# Antibody Fv designs against AcpK

The target is the bacterial polyketide biosynthesis acyl-carrier-protein AcpK.

Target sequence: MTVDDIRSLIEQAVRQVVPGIGERRIDASDSLEALGADSMDRADIVMDVLAGMQLRVPLVETFGPRDIGELATRLHALSGQSAQRRG

Starting heavy (HC) and light (LC) chains, each numbered sequentially: VH: QVQLQQSGAEVKKPGESLKISCEASGYDLTFLRIGWVRQMPGKGLEWMGIIYPDYSFTRYSPPFQGQVTITADRSITTAYLEWSSLKASDTAMYYCARDKGGFVFGPFAPWGQGTLVTVSS VL: DIQMTQSPDSLAVSLGERATINCESSQTLLSSYNGKNALAWYQQKPGQPPKLLISWASTRASGVPDRFSGSGSGTSFTLTISSLQAEDVAVYYCQQSKQRTITFGQGTRLEIK

The two are predicted to dock like this:
């Protein structure tokens, strides 16, 4: 699963979770807050994306990113770290 | 194969509290999400809310927000539906169901067998 | 919220004949995730919990007979039973999962004529 695949998952989760998002363009530089997500919405979005990635990590490890692009990069890195630790 | 076992039928009076359960068991409980669905007598299906037991995170359908409490005990893979003060209008069949959707909220499969709650004077 | 409306409310069909149940959503159910519609169909026989028949508008669940098929896209969807069997007497529900707030259609009661 590539960073672009993960960004696509994040966008789709935002559209499902954030009321009123409609057909608004979602860019990698958008923050979840700017798109109208509160902290409950963020948790929802990240849990949905983690489920779609089949990635088991604590939510606290997903904190830090300021926008969708950084979040996708972070989640991608976490998936690679999980695979290396099994190996 | 995931299996959902619900607690037994309840007969209660208005004003009483109640907590019913849905225990998940079987092969591969990874990314478990449990939804609760109400079916009033002779009526259709109403989604009440969903819980992610591993994160203890719950989302409610708007009509049920503040009307019920959905919780979970991750250690025994059990979700709960709780009322602090039952009303006669809470008389219904209550189902739990597993959300099969990986990314998107799914179809629901499997379903628990249902818990009949009867609230009458 | 996405409203789901089924038609008809009830339907009587002779054994071996075709049954058609319709479901309309107030908004498109097309998901950009996989290019499919987030629409499911359930069967509920008397005294039993609902059973998943169709996911993603047209994908039959495991163990569901071939006589059940789903079609449609966007806002209009159809469940078809090509040759009605006695065991198909049930209430049928459509369900959207395009949005977090999941909603069901009101149900269609299917009987033998």
């Amino acid at each position: 699963m590539t960073v672009d695949d993960i960004r696509s998952l994040i966008e789709q989760a935002v559209r499902q979770v954030v009321p009123g998002i409609g057909e608004r363009r979602i860019d990698a530089s958008d923050s979840l807050e700017a798109l109208g997500a509160d902290s409950m919405d963020r948790a929802d979005i990240v849990m949905d994306v983690l489920a779609g990635m089949q990635l088991r990590v604590p939510l606290v490890e997903t904190f830090g990113p300021r926008d969708i692009g950084e979040l996708a990069t972070r989640l991608h890195a976490l998936s690679g770290q999980s695979a290396q630790r099994r190996g | 194969q995931v299996q959902l076992q619900q607690s037994g039928a309840e007969v209660k009076k208005p004003g009483e509290s109640l907590k019913i359960s849905c225990e998940a068991s079987g092969y591969d409980l990874t990314f478990l999400r449990i939804g609760w669905v109400r079916q009033m007598p002779g009526k259709g299906l109403e989604w009440m809310g969903i819980i992610y037991p591993d994160y203890s995170f719950t989302r409610y359908s708007p009509p049920f927000q503040g009307q019920v409490t959905i919780t979970a005990d991750r250690s025994i893979t059990t979700a709960y539906l709780e009322w602090s003060s039952l009303k006669a209008s809470d008389t219904a069949m209550y189902y739990c169901a597993r959300d099969k959707g990986g990314f998107v909220f799914g179809p629901f499969a499997p379903w628990g067998q249902g818990t009949l709650v009867t609230v009458s004077s | 919220d996405i409203q789901m409306t089924q038609s008809p409310d009830s339907l009587a069909v002779s054994l071996g004949e075709r049954a058609t149940i319709n479901c309309e959503s107030s908004q498109t159910l097309l998901s950009s995730y996989n290019g499919k519609n987030a629409l499911a169909w359930y069967q509920q026989k008397p005294g039993q919990p609902p059973k998943l028949l169709i996911s993603w508008a047209s994908t039959r669940a495991s163990g569901v007979p071939d006589r059940f098929s789903g079609s449609g896209s966007g806002t209009s969807f159809t469940l078809t039973i090509s040759s009605l069997q006695a065991e198909d007497v049930a209430v049928y529900y459509c369900q959207q999962s395009k949005q977090r707030t999941i909603t069901f259609g009101q149900g269609t009661r299917l009987e033998i004529k």

All structures and binding changes here are a model's predictions, not experimental observations.

Design 1. HC V104->T changes a CDR-H3 valine that only grazes target Q16. If the binder takes on this mutation, its engagement with the target will likely be impaired. The model cannot place the variant reliably, and so faint a contact does not explain why. The parent stays.

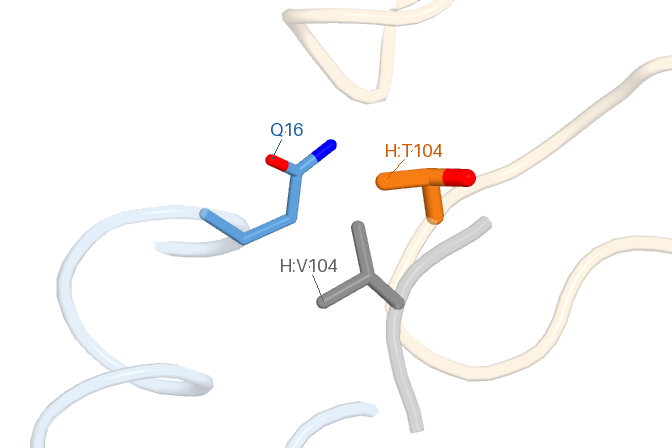
HC V104->T near target Q16, with the old side chain in gray, the new one in orange and target residues in blue. Throughout, dashed lines are the polar contacts of just the one model drawn; the discussion ignores those that don't recur across predictions.

Design 2. LC S32->Q lengthens a CDR-L1 residue that brushes target Q12. Basically, the mutation pushes predicted binding downward. No dependable pose emerges. Glutamine may need more room than this spot offers, and the serine is kept.

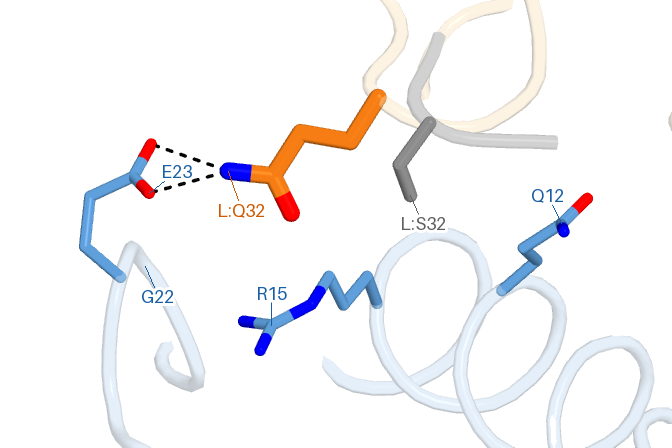
LC S32->Q with target Q12, R15, G22 and E23.

Design 3. HC F105->L replaces a CDR-H3 ring that lightly touches target Q16 and D48. Per the model, it probably enhances recognition of the target by a large margin. The leucine only skims Q16, but LC S31 gains a hydrogen bond to target Q12. The benefit looks indirect: a smaller hydrophobic side chain may let the neighboring loops settle better. This design becomes the parent.

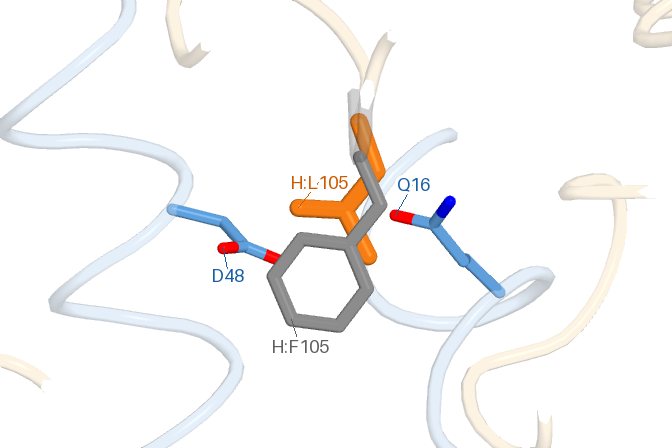
HC F105->L with target Q16 and D48.

Design 4. HC F57->L alters a CDR-H2 residue lying against target M40, A43, D44 and M47. With this mutation, engagement with the target will likely be severely impaired. Leucine reaches only M40, and the pose moves. HC Y52 and LC R100 lose their bonds to target D44, and HC Y55 loses its hydrogen bond to the target V57 backbone. The broad ring probably braces the binder on this helical surface, and it stays.

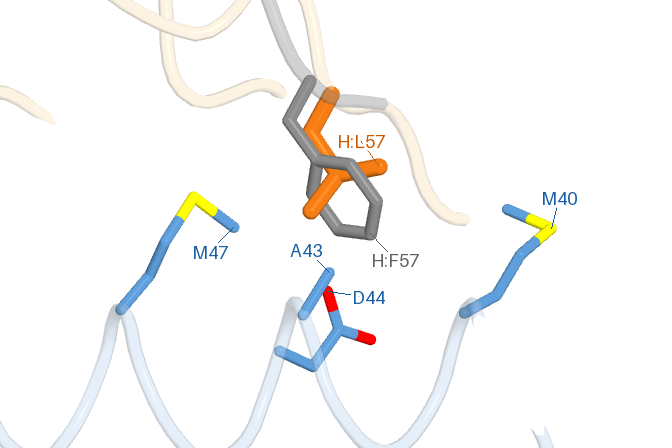
HC F57->L with target M40, A43, D44 and M47.

Design 5. HC R59->Y replaces a CDR-H2 arginine that forms salt bridges with target D41 and D44. The mutation pushes predicted binding sharply downward. The variant has no trustworthy pose, plausibly because a neutral ring cannot balance these acidic side chains. It is dropped.

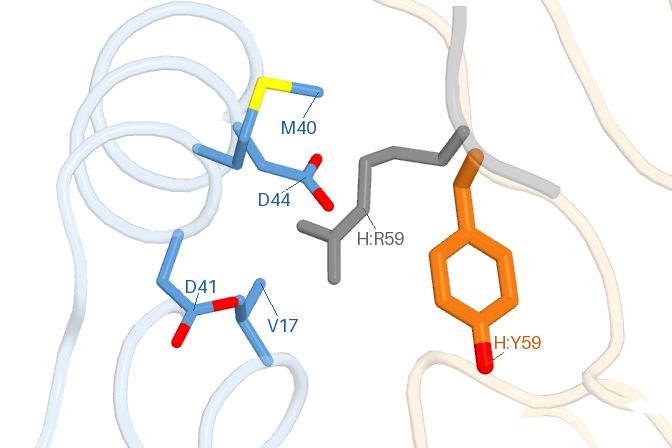
HC R59->Y, with the variant laid onto the parent's pose, beside target V17, M40, D41 and D44.

Design 6. HC F31->K changes a CDR-H1 ring resting on target A51, Q54, L55 and R56. Per the model, recognition of the target probably suffers greatly. The variant's placement is uncertain. Lysine gives up the ring's packing and would bring a positive charge near target R56, where repulsion may add to the cost. The parent is unchanged.

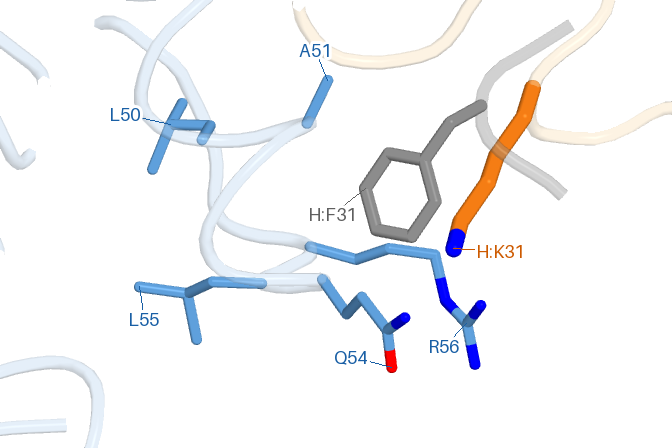
HC F31->K with target L50, A51, Q54, L55 and R56.

Design 7. HC L105->Y revisits the CDR-H3 leucine that skims target Q16. If the binder takes on tyrosine here, its engagement will likely be much weaker. The model settles on no convincing pose. Leucine now outperforms both phenylalanine and tyrosine, which suggests that an aromatic ring is too bulky here. Leucine carries forward.

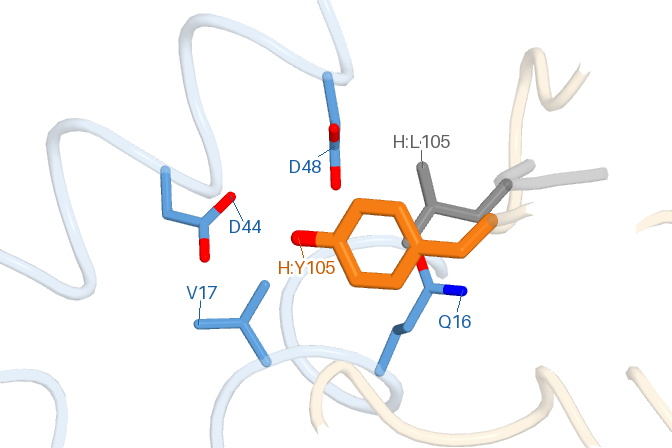
HC L105->Y, with the variant laid onto the parent's pose, beside target Q16, V17, D44 and D48.

Design 8. LC R100->A trims a CDR-L3 arginine that lies against target D44, forms salt bridges with D44 and D48, and hydrogen-bonds to Q16 backbone to backbone. Basically, this drives predicted binding far downward. No reliable complex is found. Alanine could still make the backbone bond, so the missing charge and reach are the likely cause. The arginine stays.

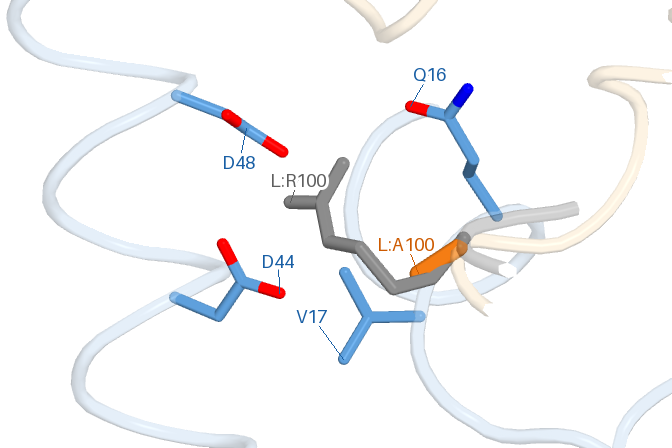
LC R100->A with target Q16, V17, D44 and D48.

Design 9. HC R59->K puts a different positive side chain in place of the arginine paired with target D41 and D44. Per the model, it probably impairs recognition of the target. Lysine keeps the salt bridges, but the hydrogen bond from LC S31 to target Q12 disappears. Charge seems to do much of the job, while arginine's shape may suit this particular pose better. The parent stands.

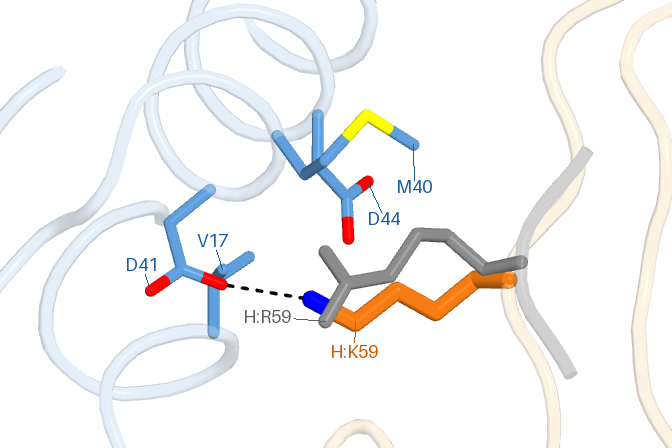
HC R59->K with target V17, M40, D41 and D44.

Design 10. LC Q99->R changes a CDR-L3 residue in glancing contact with target Q16 and P19. With this mutation, engagement with the target will likely be enhanced. The arginine only brushes target V17, P19 and D41, but the pose shifts. HC D54 now rests on target R56, while HC Y55 meets target L50 and forms a backbone-to-backbone hydrogen bond with L59. In exchange, HC F31 leaves target A51, HC R33 loses its salt bridge to D48, and HC Y52 loses its hydrogen bond to D44. Attraction to the target's acidic patch may favor the new seating. This is the new parent.

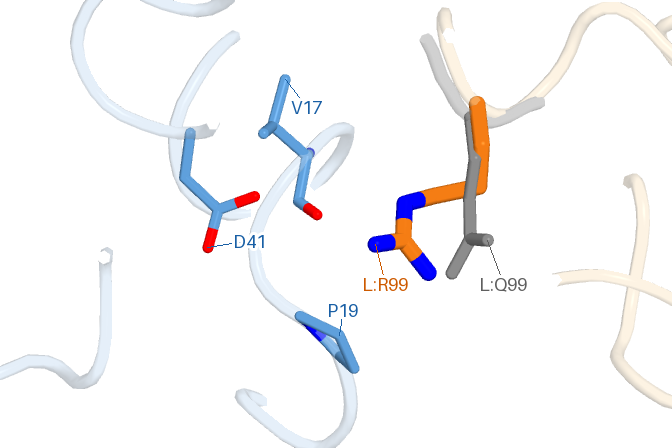
LC Q99->R, with the old binder laid onto the new pose, beside target V17, P19 and D41.

Design 11. HC R59->K is tried on the new parent, where the arginine lies against target M40, hydrogen-bonds to its backbone and forms a salt bridge with D44. Basically, the mutation leaves predicted binding about where it is. Lysine loses the hydrogen bond but keeps the packing and the salt bridge, which appear sufficient in this pose. Comparison with design 9 shows that a substitution's cost can depend on the parent. Arginine is retained.

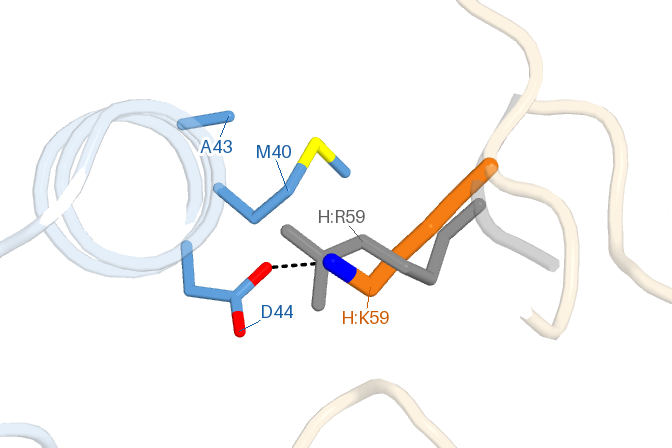
HC R59->K with target M40, A43 and D44.

Design 12. HC F31->S removes the CDR-H1 ring, which now touches only target Q54 and R56. Per the model, recognition of the target probably remains intact. Serine makes no lasting contact, so the ring seems to contribute little in this pose. Unlike the lysine of design 6, serine adds no charge near target R56, although the parents also differ. The mutation is not adopted.

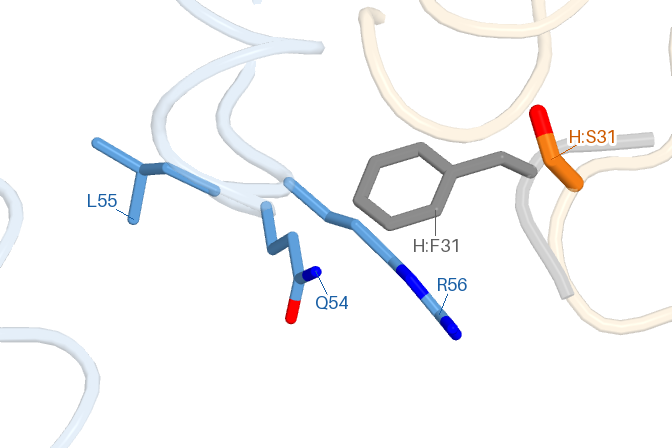
HC F31->S with target Q54, L55 and R56.

Design 13. LC S97->K adds a charge at a CDR-L3 position with no persistent target contact. If the binder takes it on, engagement will likely be preserved. Lysine also stays clear of the target. HC F31, Y55 and F103 gain contacts with target A51, M47 and D48, respectively, while LC S32 loses its hold on target Q16 and LC Y33 on A13 and D48. These changes may roughly cancel, and the parent stays.

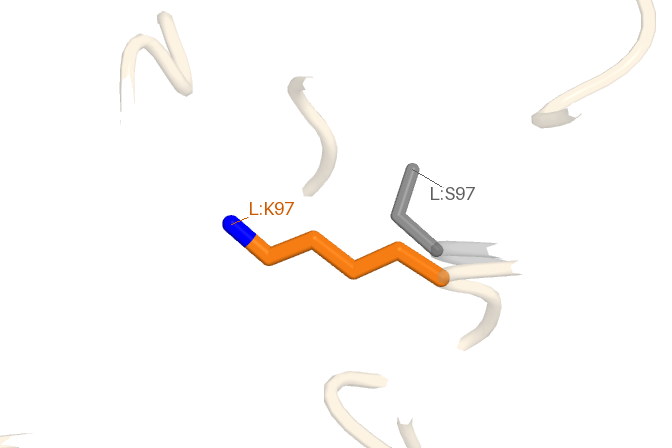
LC S97->K, with the old binder laid onto the new pose and no target residue close enough to draw.

Design 14. HC Y52->D replaces a CDR-H2 ring that sits against target M47. The mutation pushes predicted binding steeply downward. Aspartate forms a salt bridge with target R56, and HC Y55 moves against that arginine as HC D54 leaves it. The new charge pair apparently cannot make up for the lost hydrophobic contact with M47. Tyrosine is kept.

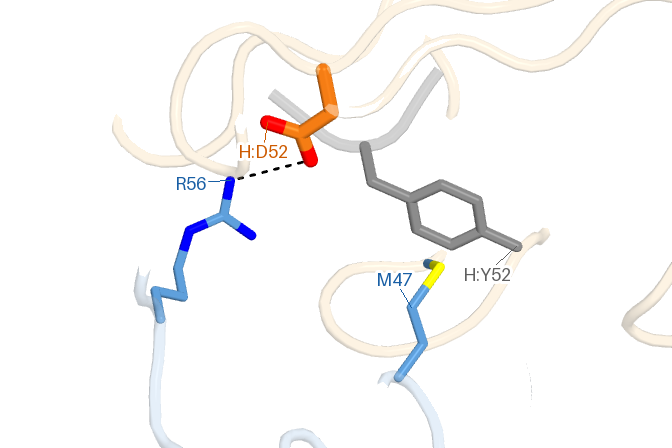
HC Y52->D with target M47 and R56.

Design 15. HC D54->W enlarges the CDR-H2 residue resting on target R56. Per the model, it probably impairs recognition badly. Tryptophan touches target R56 and V57, and HC F103 reaches D48, but the pose shifts. HC R59 loses its hydrogen bond to target M40, and LC S32 and Y33 lose contacts with target Q16 and Q12. Added bulk and the loss of a negative charge beside R56 may both matter. The parent is retained.

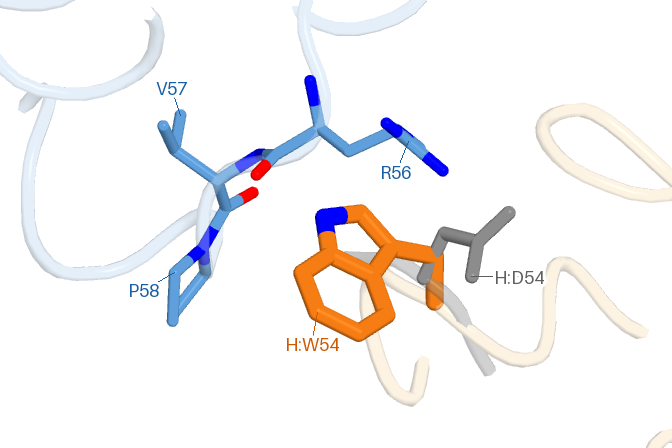
HC D54->W with target R56, V57 and P58.

Design 16. HC D54->Y puts a smaller ring in place of the same aspartate against target R56. With this mutation, engagement will likely be greatly impaired. Tyrosine still touches R56, HC F103 gains target A13 and D48, and LC R100 pairs with D41. However, HC R59 lets go of target M40, and LC Y33 of A13. Both aromatic replacements fare poorly, suggesting a preference for a small acidic residue beside R56. Aspartate stays.

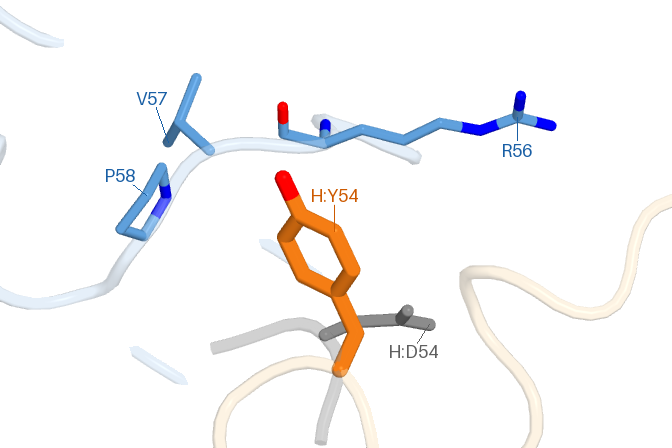
HC D54->Y with target R56, V57 and P58.

Design 17. HC G102->K adds a long, charged side chain at a CDR-H3 glycine that grazes target A51. Basically, this pushes predicted binding upward. Lysine makes no sustained contact, but the pose shifts again. HC T30 meets target R56, HC F31 returns to A51, and HC Y55 hydrogen-bonds to the M47 backbone. LC S32 and Y33 give up contacts with target Q12, A13 and Q16. The contacts leave the cause unclear, though a less flexible loop or long-range attraction to the acidic surface could contribute. The mutation is carried forward.

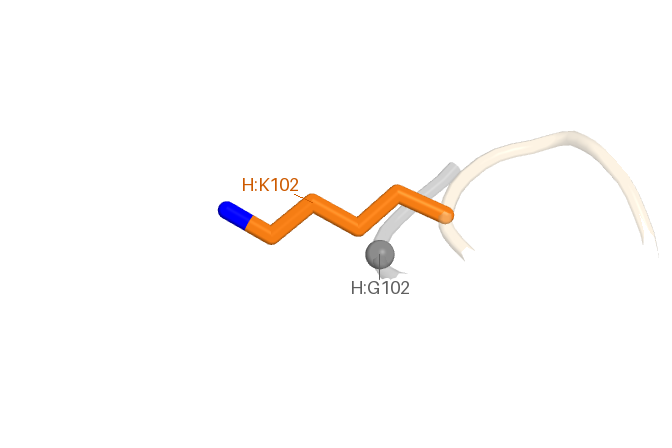
HC G102->K, with the old binder laid onto the new pose and no target residue close enough to draw.

The best design overall is design 17, combining HC F105->L, LC Q99->R and HC G102->K. Its predicted binding is far better than that of the starting Fv, and its interface is modelled with confidence.

Final sequences: VH: QVQLQQSGAEVKKPGESLKISCEASGYDLTFLRIGWVRQMPGKGLEWMGIIYPDYSFTRYSPPFQGQVTITADRSITTAYLEWSSLKASDTAMYYCARDKGKFVLGPFAPWGQGTLVTVSS VL: DIQMTQSPDSLAVSLGERATINCESSQTLLSSYNGKNALAWYQQKPGQPPKLLISWASTRASGVPDRFSGSGSGTSFTLTISSLQAEDVAVYYCQQSKRRTITFGQGTRLEIK

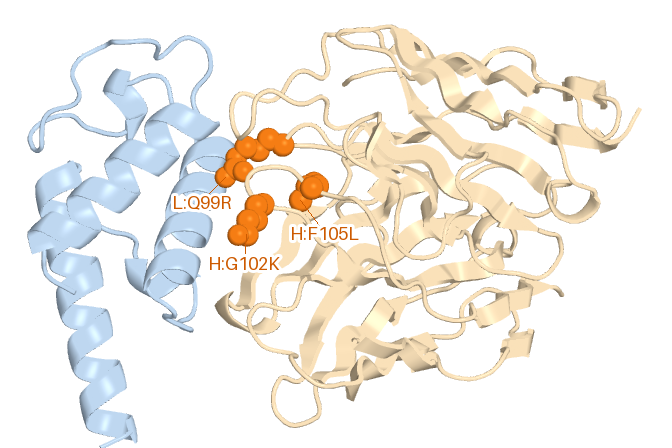
The final complex, with the target in pale blue, the binder in pale orange and side chains that differ from the start as orange spheres.

For this target, the predictions favor aromatic side chains against the helical surface around M47. HC Y52, Y55 and F57 all meet that methionine, with F57 also covering target A43 and L59, and Y55 lying on L50 and hydrogen-bonding to the target backbone. HC F103, never mutated here, covers target A13, Q16, V17 and D48.

The predictions also favor matched charges. Long, positive side chains suit the acidic patch: HC R59 pairs with target D44, and LC R100 with D38 and D41, while both rest on M40. At the target's R56 loop, HC D54 supplies a salt bridge, flanked by packing from HC T30 and F31.

All the adopted mutations sit where direct contact is faint or absent, and seem to act by changing how the binder sits. The model prefers leucine at HC 105, arginine at LC 99 and lysine at HC 102, though extra positive charge at LC 97 brings no gain. It disfavors removing the rings at HC 52 and 57, neutralizing HC 59 or LC 100, placing aromatics at HC 54 or 105, and, on earlier parents, lysine at HC 31, threonine at HC 104 and glutamine at LC 32.